Designing a minibinder for an HSF-type DNA-binding domain

A tryptophan at the very end of the chain marks one edge of the binding site on this target, an HSF-type DNA-binding domain-containing protein from tetrapods. The starting binder has 64 residues in three helices. All structures here are computed models, so every effect on binding is a prediction, not a measurement.

Target sequence: MEGASTVVSGFLAKLWALVDDSSTDDVIGWSRNGQSFSILDEQKFAKELLPKYFKHNNLSSFVRQLNMYGFHKVVAVDSGVAAPEKTMTIEFQHSFFKQGEPNLLENIKRKVQSPCFHGHILW

Starting binder: SEDEQEDAYMKLFEMLDFGMKNVDRMSREEARSFAREFLRRVRRLRVYEPDVESVLRRLRRKLQ

The predicted pose of the binder on its target:
């Protein structure tokens, strides 16, 4: 258990534990199908949960880390459940971040970009 | 450590947000100081995102 820390990033392990914690479901939790997670209350998430788990209170920085690991923001679908209250939520998805499947986290890799990708990062 | 690396990412992202808002208002001296430290962190952490490129391009333009 503790010997697997070199396989899964600390960010991903903390994120999974946070999303899977039912005591915080009013703020952040799994979507109904377990294939994504949603932040239901952005202000409370940033003010109360980010500092506790990630030592900061900046939602945009948290989102940048999600993007760095290849998570995608899920666009709200006209499912009838996307009422006006739903417009205050944001949802993220990754193929290997799923409810009940913590063993998949080791497959999540940082997006690799080389210095040459942007030409010379230097100017 | 894992905590130190996470802190380093957060500091870089704070600098990125600051640069995105403020680079155009920096003096040349401020921009040079900011660019040096920002670029150092970008290279160390290998964070090569479009927003990073945008800030670096604006800094380069200001420092010409």

Each design modifies the current lead, initially the starting binder, and only improvements carry forward.

Design 1 combines Y48S and E49S in a binder loop. Tyr48 rests against target Gln113, Ser114, Pro115, His118 and Ile121, while Glu49 grazes target Arg64, Gln113 and His118. Is this variant predicted to bind worse than the current lead?

Result: Yes, it is worse, and no reliable bound arrangement emerges. Losing the broad aromatic surface is a plausible cause, though either replacement could contribute.

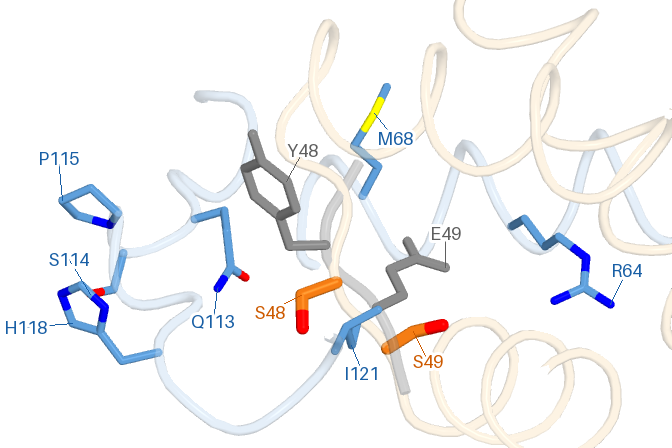
Y48S and E49S near target Arg64, Gln113 and His118, with old side chains gray, new ones orange and target residues blue. Each close-up shows one of several predicted models, with close polar atoms joined by dashes; the text follows the consensus of the predictions, so the two can differ.

Design 2 pairs E49I with D51Y. Binder Glu49 only skims the target, whereas Asp51 forms a salt bridge with target Arg64. True or false: is weaker binding expected?

Result: True, far weaker, and the binder's placement is uncertain. Removing two negative charges near an arginine probably spoils the charge match.

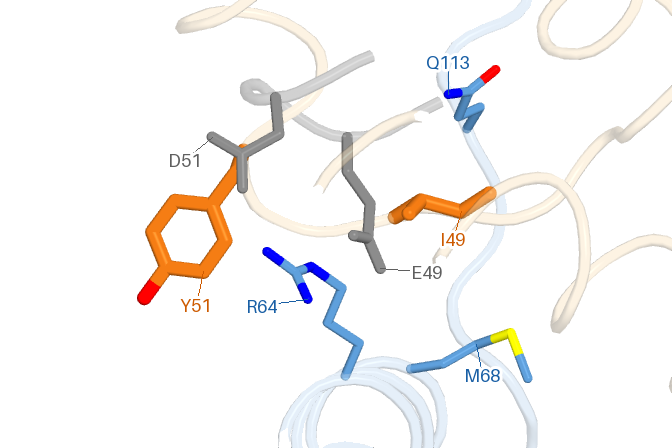
E49I and D51Y beside target Arg64, Met68 and Gln113.

Design 3 makes D17N and L39W. In the first helix, Asp17 hydrogen-bonds to target Ser60 and pairs with target Arg64; in the second, Leu39 touches target Leu122. Would the modelled complex be more or less stable?

Result: About equally stable. Asn17 hydrogen-bonds to target Ser60, Ser61 and Arg64, perhaps offsetting the lost salt bridge, while Trp39 meets target Ile121.

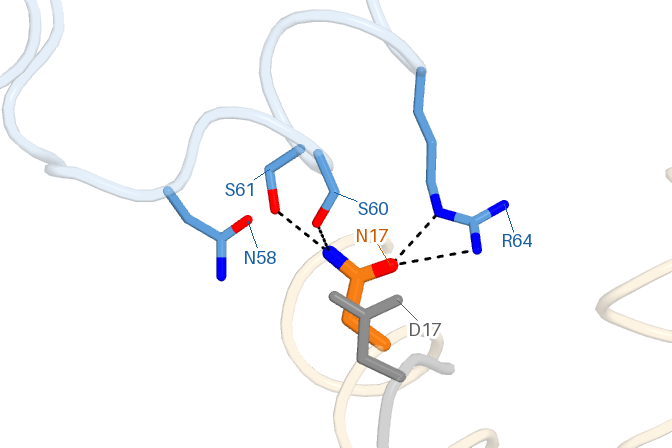
D17N beside target Ser60, Ser61 and Arg64.

Design 4 uses L39I alone, changing the leucine that meets target Leu122. Does it compromise predicted binding?

Result: No, it matches the current lead. Ile39 contacts target Trp123, apparently trading one nonpolar contact for another, and binder Asp3 loses its salt bridge to target Lys14.

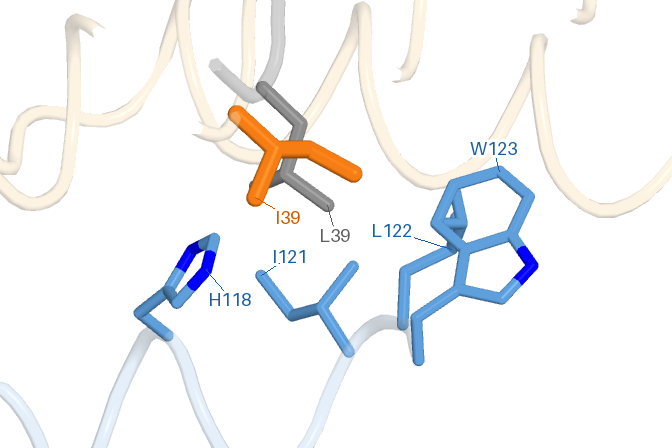
L39I near target Leu122 and Trp123.

Design 5 joins E49N with L63M. Binder Glu49 brushes the target, and Leu63, in the third helix, lies against target Trp123. Is this variant expected to bind worse?

Result: Yes, it is worse. Without a dependable model of the complex, the contacts cannot say why.

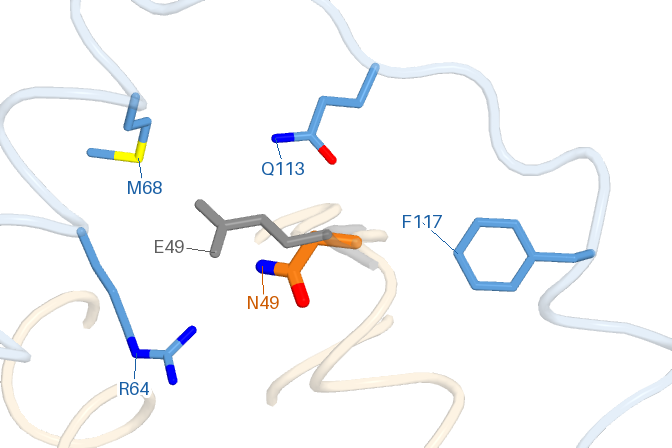
E49N near target Arg64, Gln113 and Phe117.

Design 6 puts Y9N and F13R in the first helix. Tyr9 contacts target Met68 and Arg110, hydrogen-bonding to the latter; Phe13 covers target Ser61, Arg64 and Gln65. True or false: this variant is predicted to bind less tightly.

Result: True, far less tightly, with no convincing bound position. The rings probably supply important packing, and an arginine near target Arg64 may add repulsion.

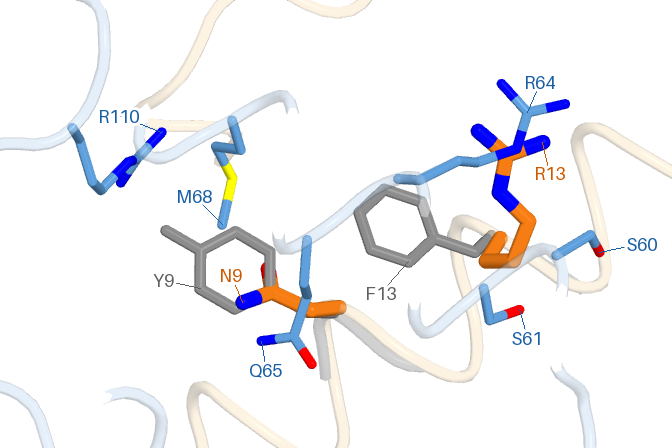
Y9N and F13R, laid onto the earlier design's pose, near target Arg64, Met68 and Arg110.

Design 7 combines E6Y and R60Y. Binder Glu6 forms a salt bridge with target Lys14, and binder Arg60 leans on target Trp123. Would the computed complex gain or lose stability?

Result: It is about equally stable. Tyr6 packs against and hydrogen-bonds to target Phe54 and His56, possibly compensating for the salt bridge. Tyr60 keeps the contact with target Trp123.

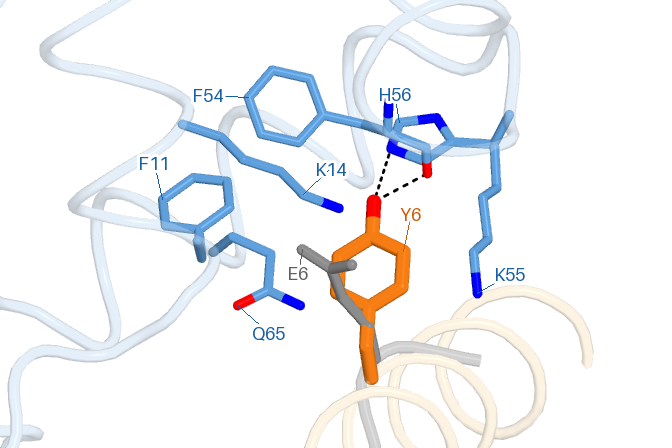
E6Y near target Lys14, Phe54 and His56.

Design 8 makes E6D and A35I. In the first helix, Glu6 pairs with target Lys14; in the second, Ala35 touches target Trp123. Do these replacements compromise predicted binding?

Result: No, they improve it, and this becomes the current lead. Asp6 hydrogen-bonds to target Ser9, Gln65 and Tyr69, and both it and binder Glu2 form salt bridges with target Arg110. Some polar links disappear, including binder Asp17's salt bridge to target Arg64. Ile35 makes no persistent contact here, so the shorter acid's new network is the likelier explanation, although neither replacement is tested alone.

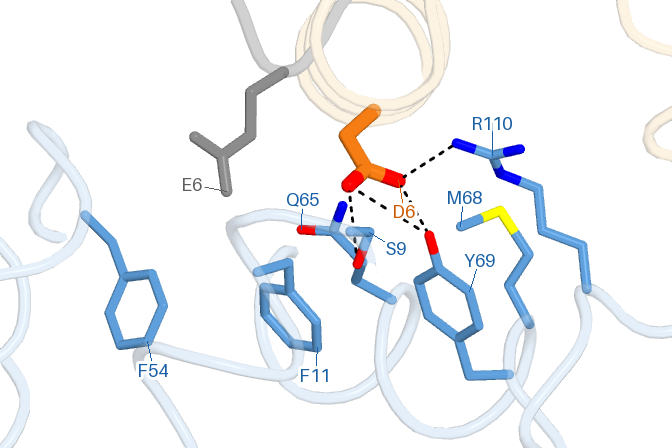
E6D among target Ser9, Gln65, Tyr69 and Arg110.

Design 9 introduces L39V, where the leucine now only grazes target Trp123. Is predicted binding worse than for the current lead?

Result: No, it is equivalent. Val39 has the same faint contact, suggesting that size matters little at this position.

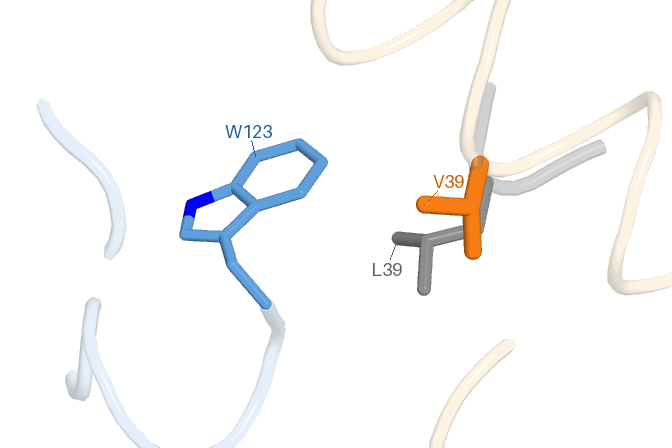
L39V beside target Trp123.

Design 10 pairs Q5L with V47F. Gln5, in the first helix, touches and hydrogen-bonds to target Arg110; the binder loop's Val47 skims target Gln113. True or false: the variant binds less tightly in the model.

Result: False; it is predicted to bind more tightly, and both replacements carry forward. Leu5 lies against target Arg110, Phe47 still hardly reaches target Gln113, and binder Glu49 loses a salt bridge to target Arg64. Leucine may suit the arginine's hydrocarbon stem, but the credit cannot be assigned.

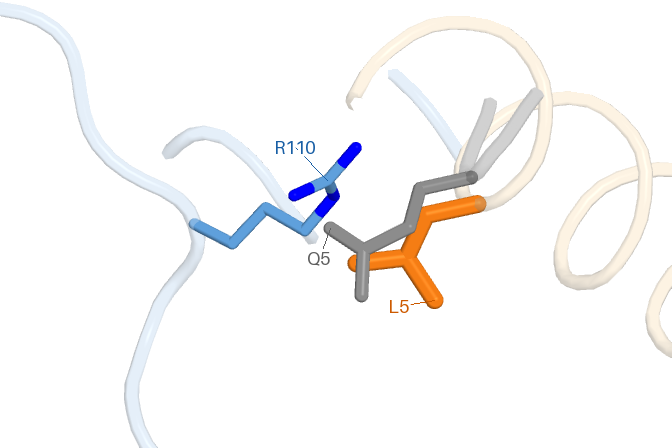
Q5L beside target Arg110.

Design 11 combines D3T and E49T. Binder Asp3 hydrogen-bonds to the backbone of target Gly10, and binder Glu49 brushes target Gln113. Would the modelled complex be more or less stable?

Result: Far less stable. Thr3 has no lasting contact, and Thr49 scarcely reaches target Phe117. The lost hydrogen bond and negative charges may matter, though the contacts hardly explain so large a drop.

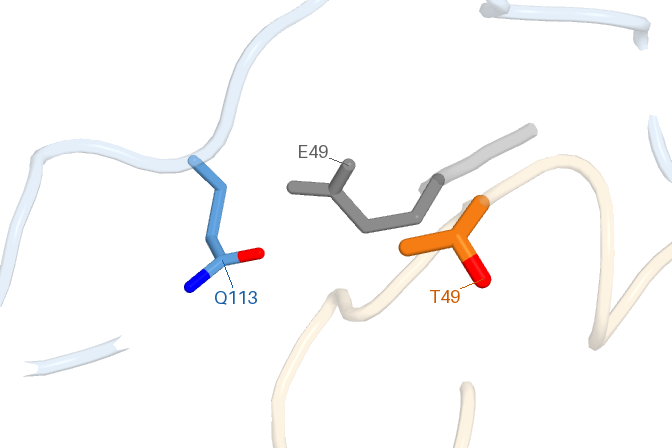
E49T near target Gln113.

Design 12 places E14L in the first helix, where Glu14 makes a backbone hydrogen bond to target Ser61. Does it compromise predicted binding?

Result: No, it is an improvement and joins the current lead. Leu14 keeps that bond and adds packing against target His56, Asn58 and Ser61. Even polar residues offer surfaces that a nonpolar side chain can cover, which likely explains the gain.

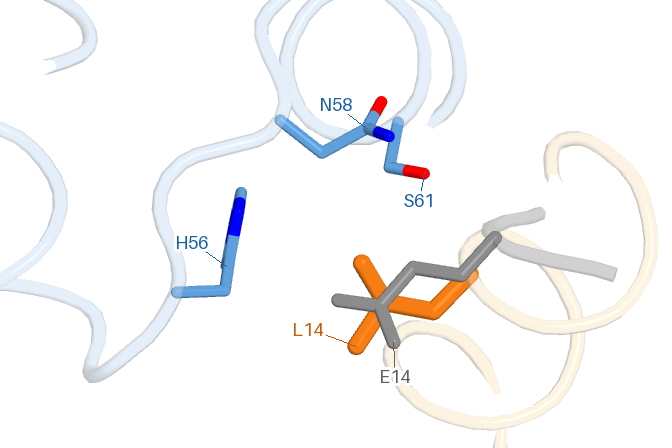
E14L beside target His56, Asn58 and Ser61.

Design 13 makes L16E in the same helix, where Leu16 rests on target Arg64. Is this variant expected to bind worse?

Result: Yes, far worse, although Glu16 keeps the contact and adds a salt bridge to that arginine. Other contacts vanish, including binder Asp17's hydrogen bond to target Ser60. Stripping water from a charged group here may cost more than the salt bridge repays.

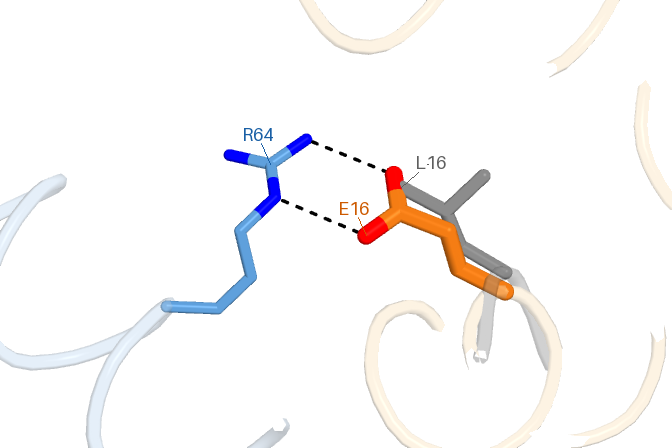
L16E beside target Arg64.

Design 14 joins F13L with D17F. Binder Phe13 covers target Ser61, Arg64, Gln65 and Met68, while binder Asp17 hydrogen-bonds to target Asn58 and Ser60. True or false: predicted binding is less tight than for the current lead.

Result: True, by a wide margin, and the binder cannot be placed reliably. Leucine may fill the ring's space poorly, and a phenylalanine side chain cannot reproduce aspartate's hydrogen bonds.

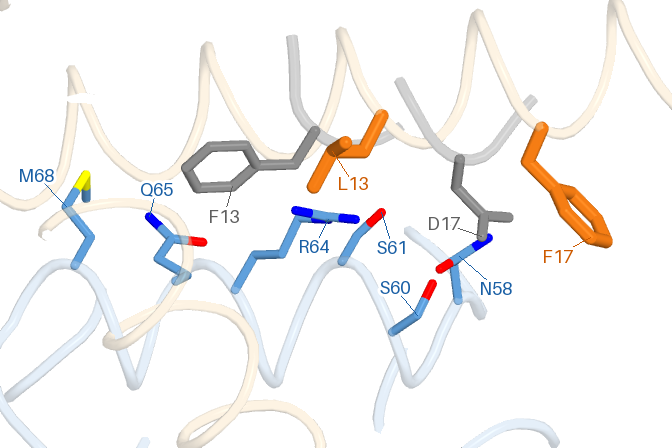
F13L and D17F, laid onto the earlier design's pose, near target Asn58, Ser60, Arg64 and Met68.

Design 15 puts R60N in the third helix. Arg60 contacts target Leu122 and Trp123 and hydrogen-bonds to the former's backbone. Would the computed complex be more or less stable?

Result: About equally stable. Asn60 still touches target Trp123, and binder Leu56 now does too, perhaps making up for the lost contacts.

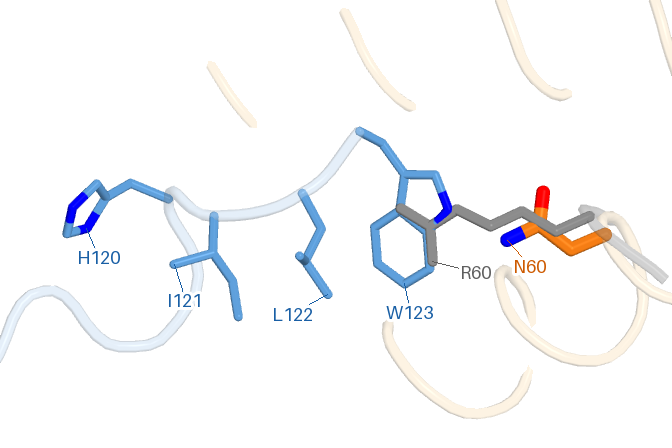
R60N near target Leu122 and Trp123.

Design 16 combines L16D and E53W. Binder Leu16 lies against target Arg64, and Glu53, in the third helix, against target Ile121. Do these replacements compromise predicted binding?

Result: Yes, severely, leaving no trustworthy bound arrangement. As with L16E, an acid may be a poor substitute for nonpolar packing, though the bulky tryptophan could also interfere.

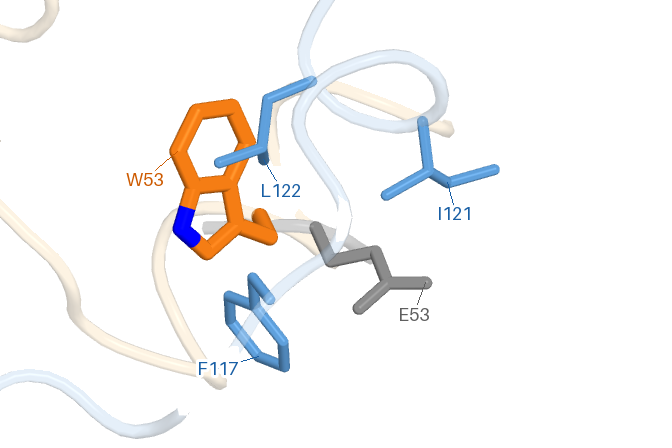
E53W, laid onto the earlier design's pose, near target Phe117, Ile121 and Leu122.

Design 17 makes D6T and D51E. Binder Asp6 hydrogen-bonds to target Ser9 and Tyr69 and pairs with target Arg110; binder Asp51 pairs with target Arg64. Is predicted binding worse?

Result: Yes, it is worse. Thr6 touches target Phe11 and Gln65 and hydrogen-bonds to target Tyr69 and Arg110, while Glu51 retains its salt bridge. The missing charge at position 6 may be responsible, but the longer acid at 51 could also fit less well.

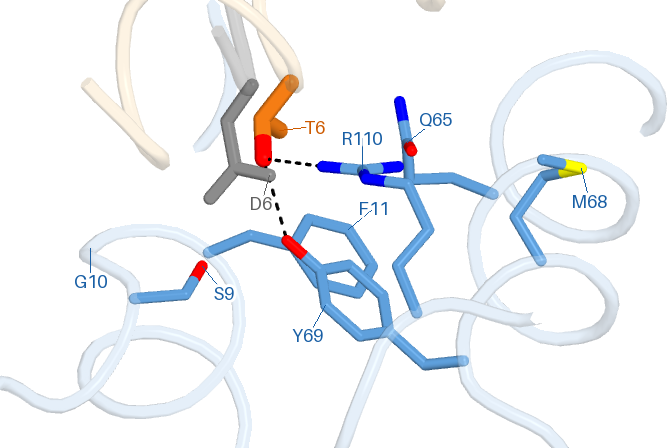
D6T among target Ser9, Phe11, Tyr69 and Arg110.

The best design overall is design 12, carrying Q5L, E6D, E14L, A35I and V47F. It is predicted to bind far better than the starting binder, and its interface is modelled with confidence.

Final binder: SEDELDDAYMKLFLMLDFGMKNVDRMSREEARSFIREFLRRVRRLRFYEPDVESVLRRLRRKLQ

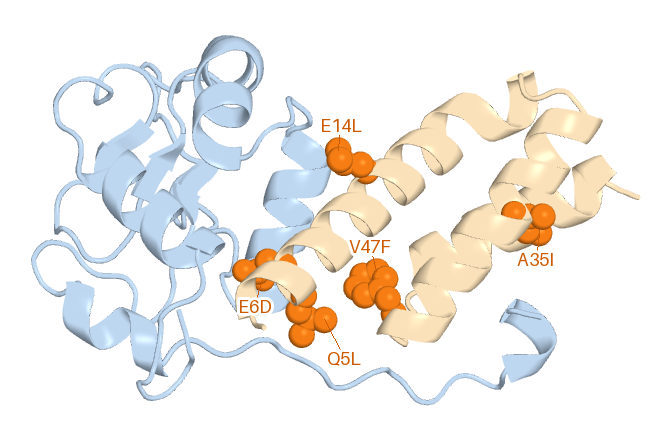
The final complex, with the target pale blue, the binder pale orange and side chains that differ from the start as orange spheres.

The predictions favor an interface carried mainly by the binder's first helix. Around target Arg110, they favor acidic Glu2 and Asp6 alongside nonpolar Leu5. Further along, they favor aromatic Tyr9 and Phe13 against target Met68, leucines at 14 and 16 against target His56 and Arg64 respectively, and a small hydrogen-bonding residue at 17. The evidence is clearest for positions 14 and 16, each changed alone.

Beyond that helix, the predictions favor keeping binder Tyr48 against the target's tail and binder Asp51 paired with target Arg64. Binder positions 39 and 60 tolerate varied side chains. The changes to avoid are an acid at 16, loss of the interface's aromatic rings and, more tentatively, replacement of binder Glu49: despite its sparse contacts, every design that changes it is predicted to bind worse, though always alongside a second replacement.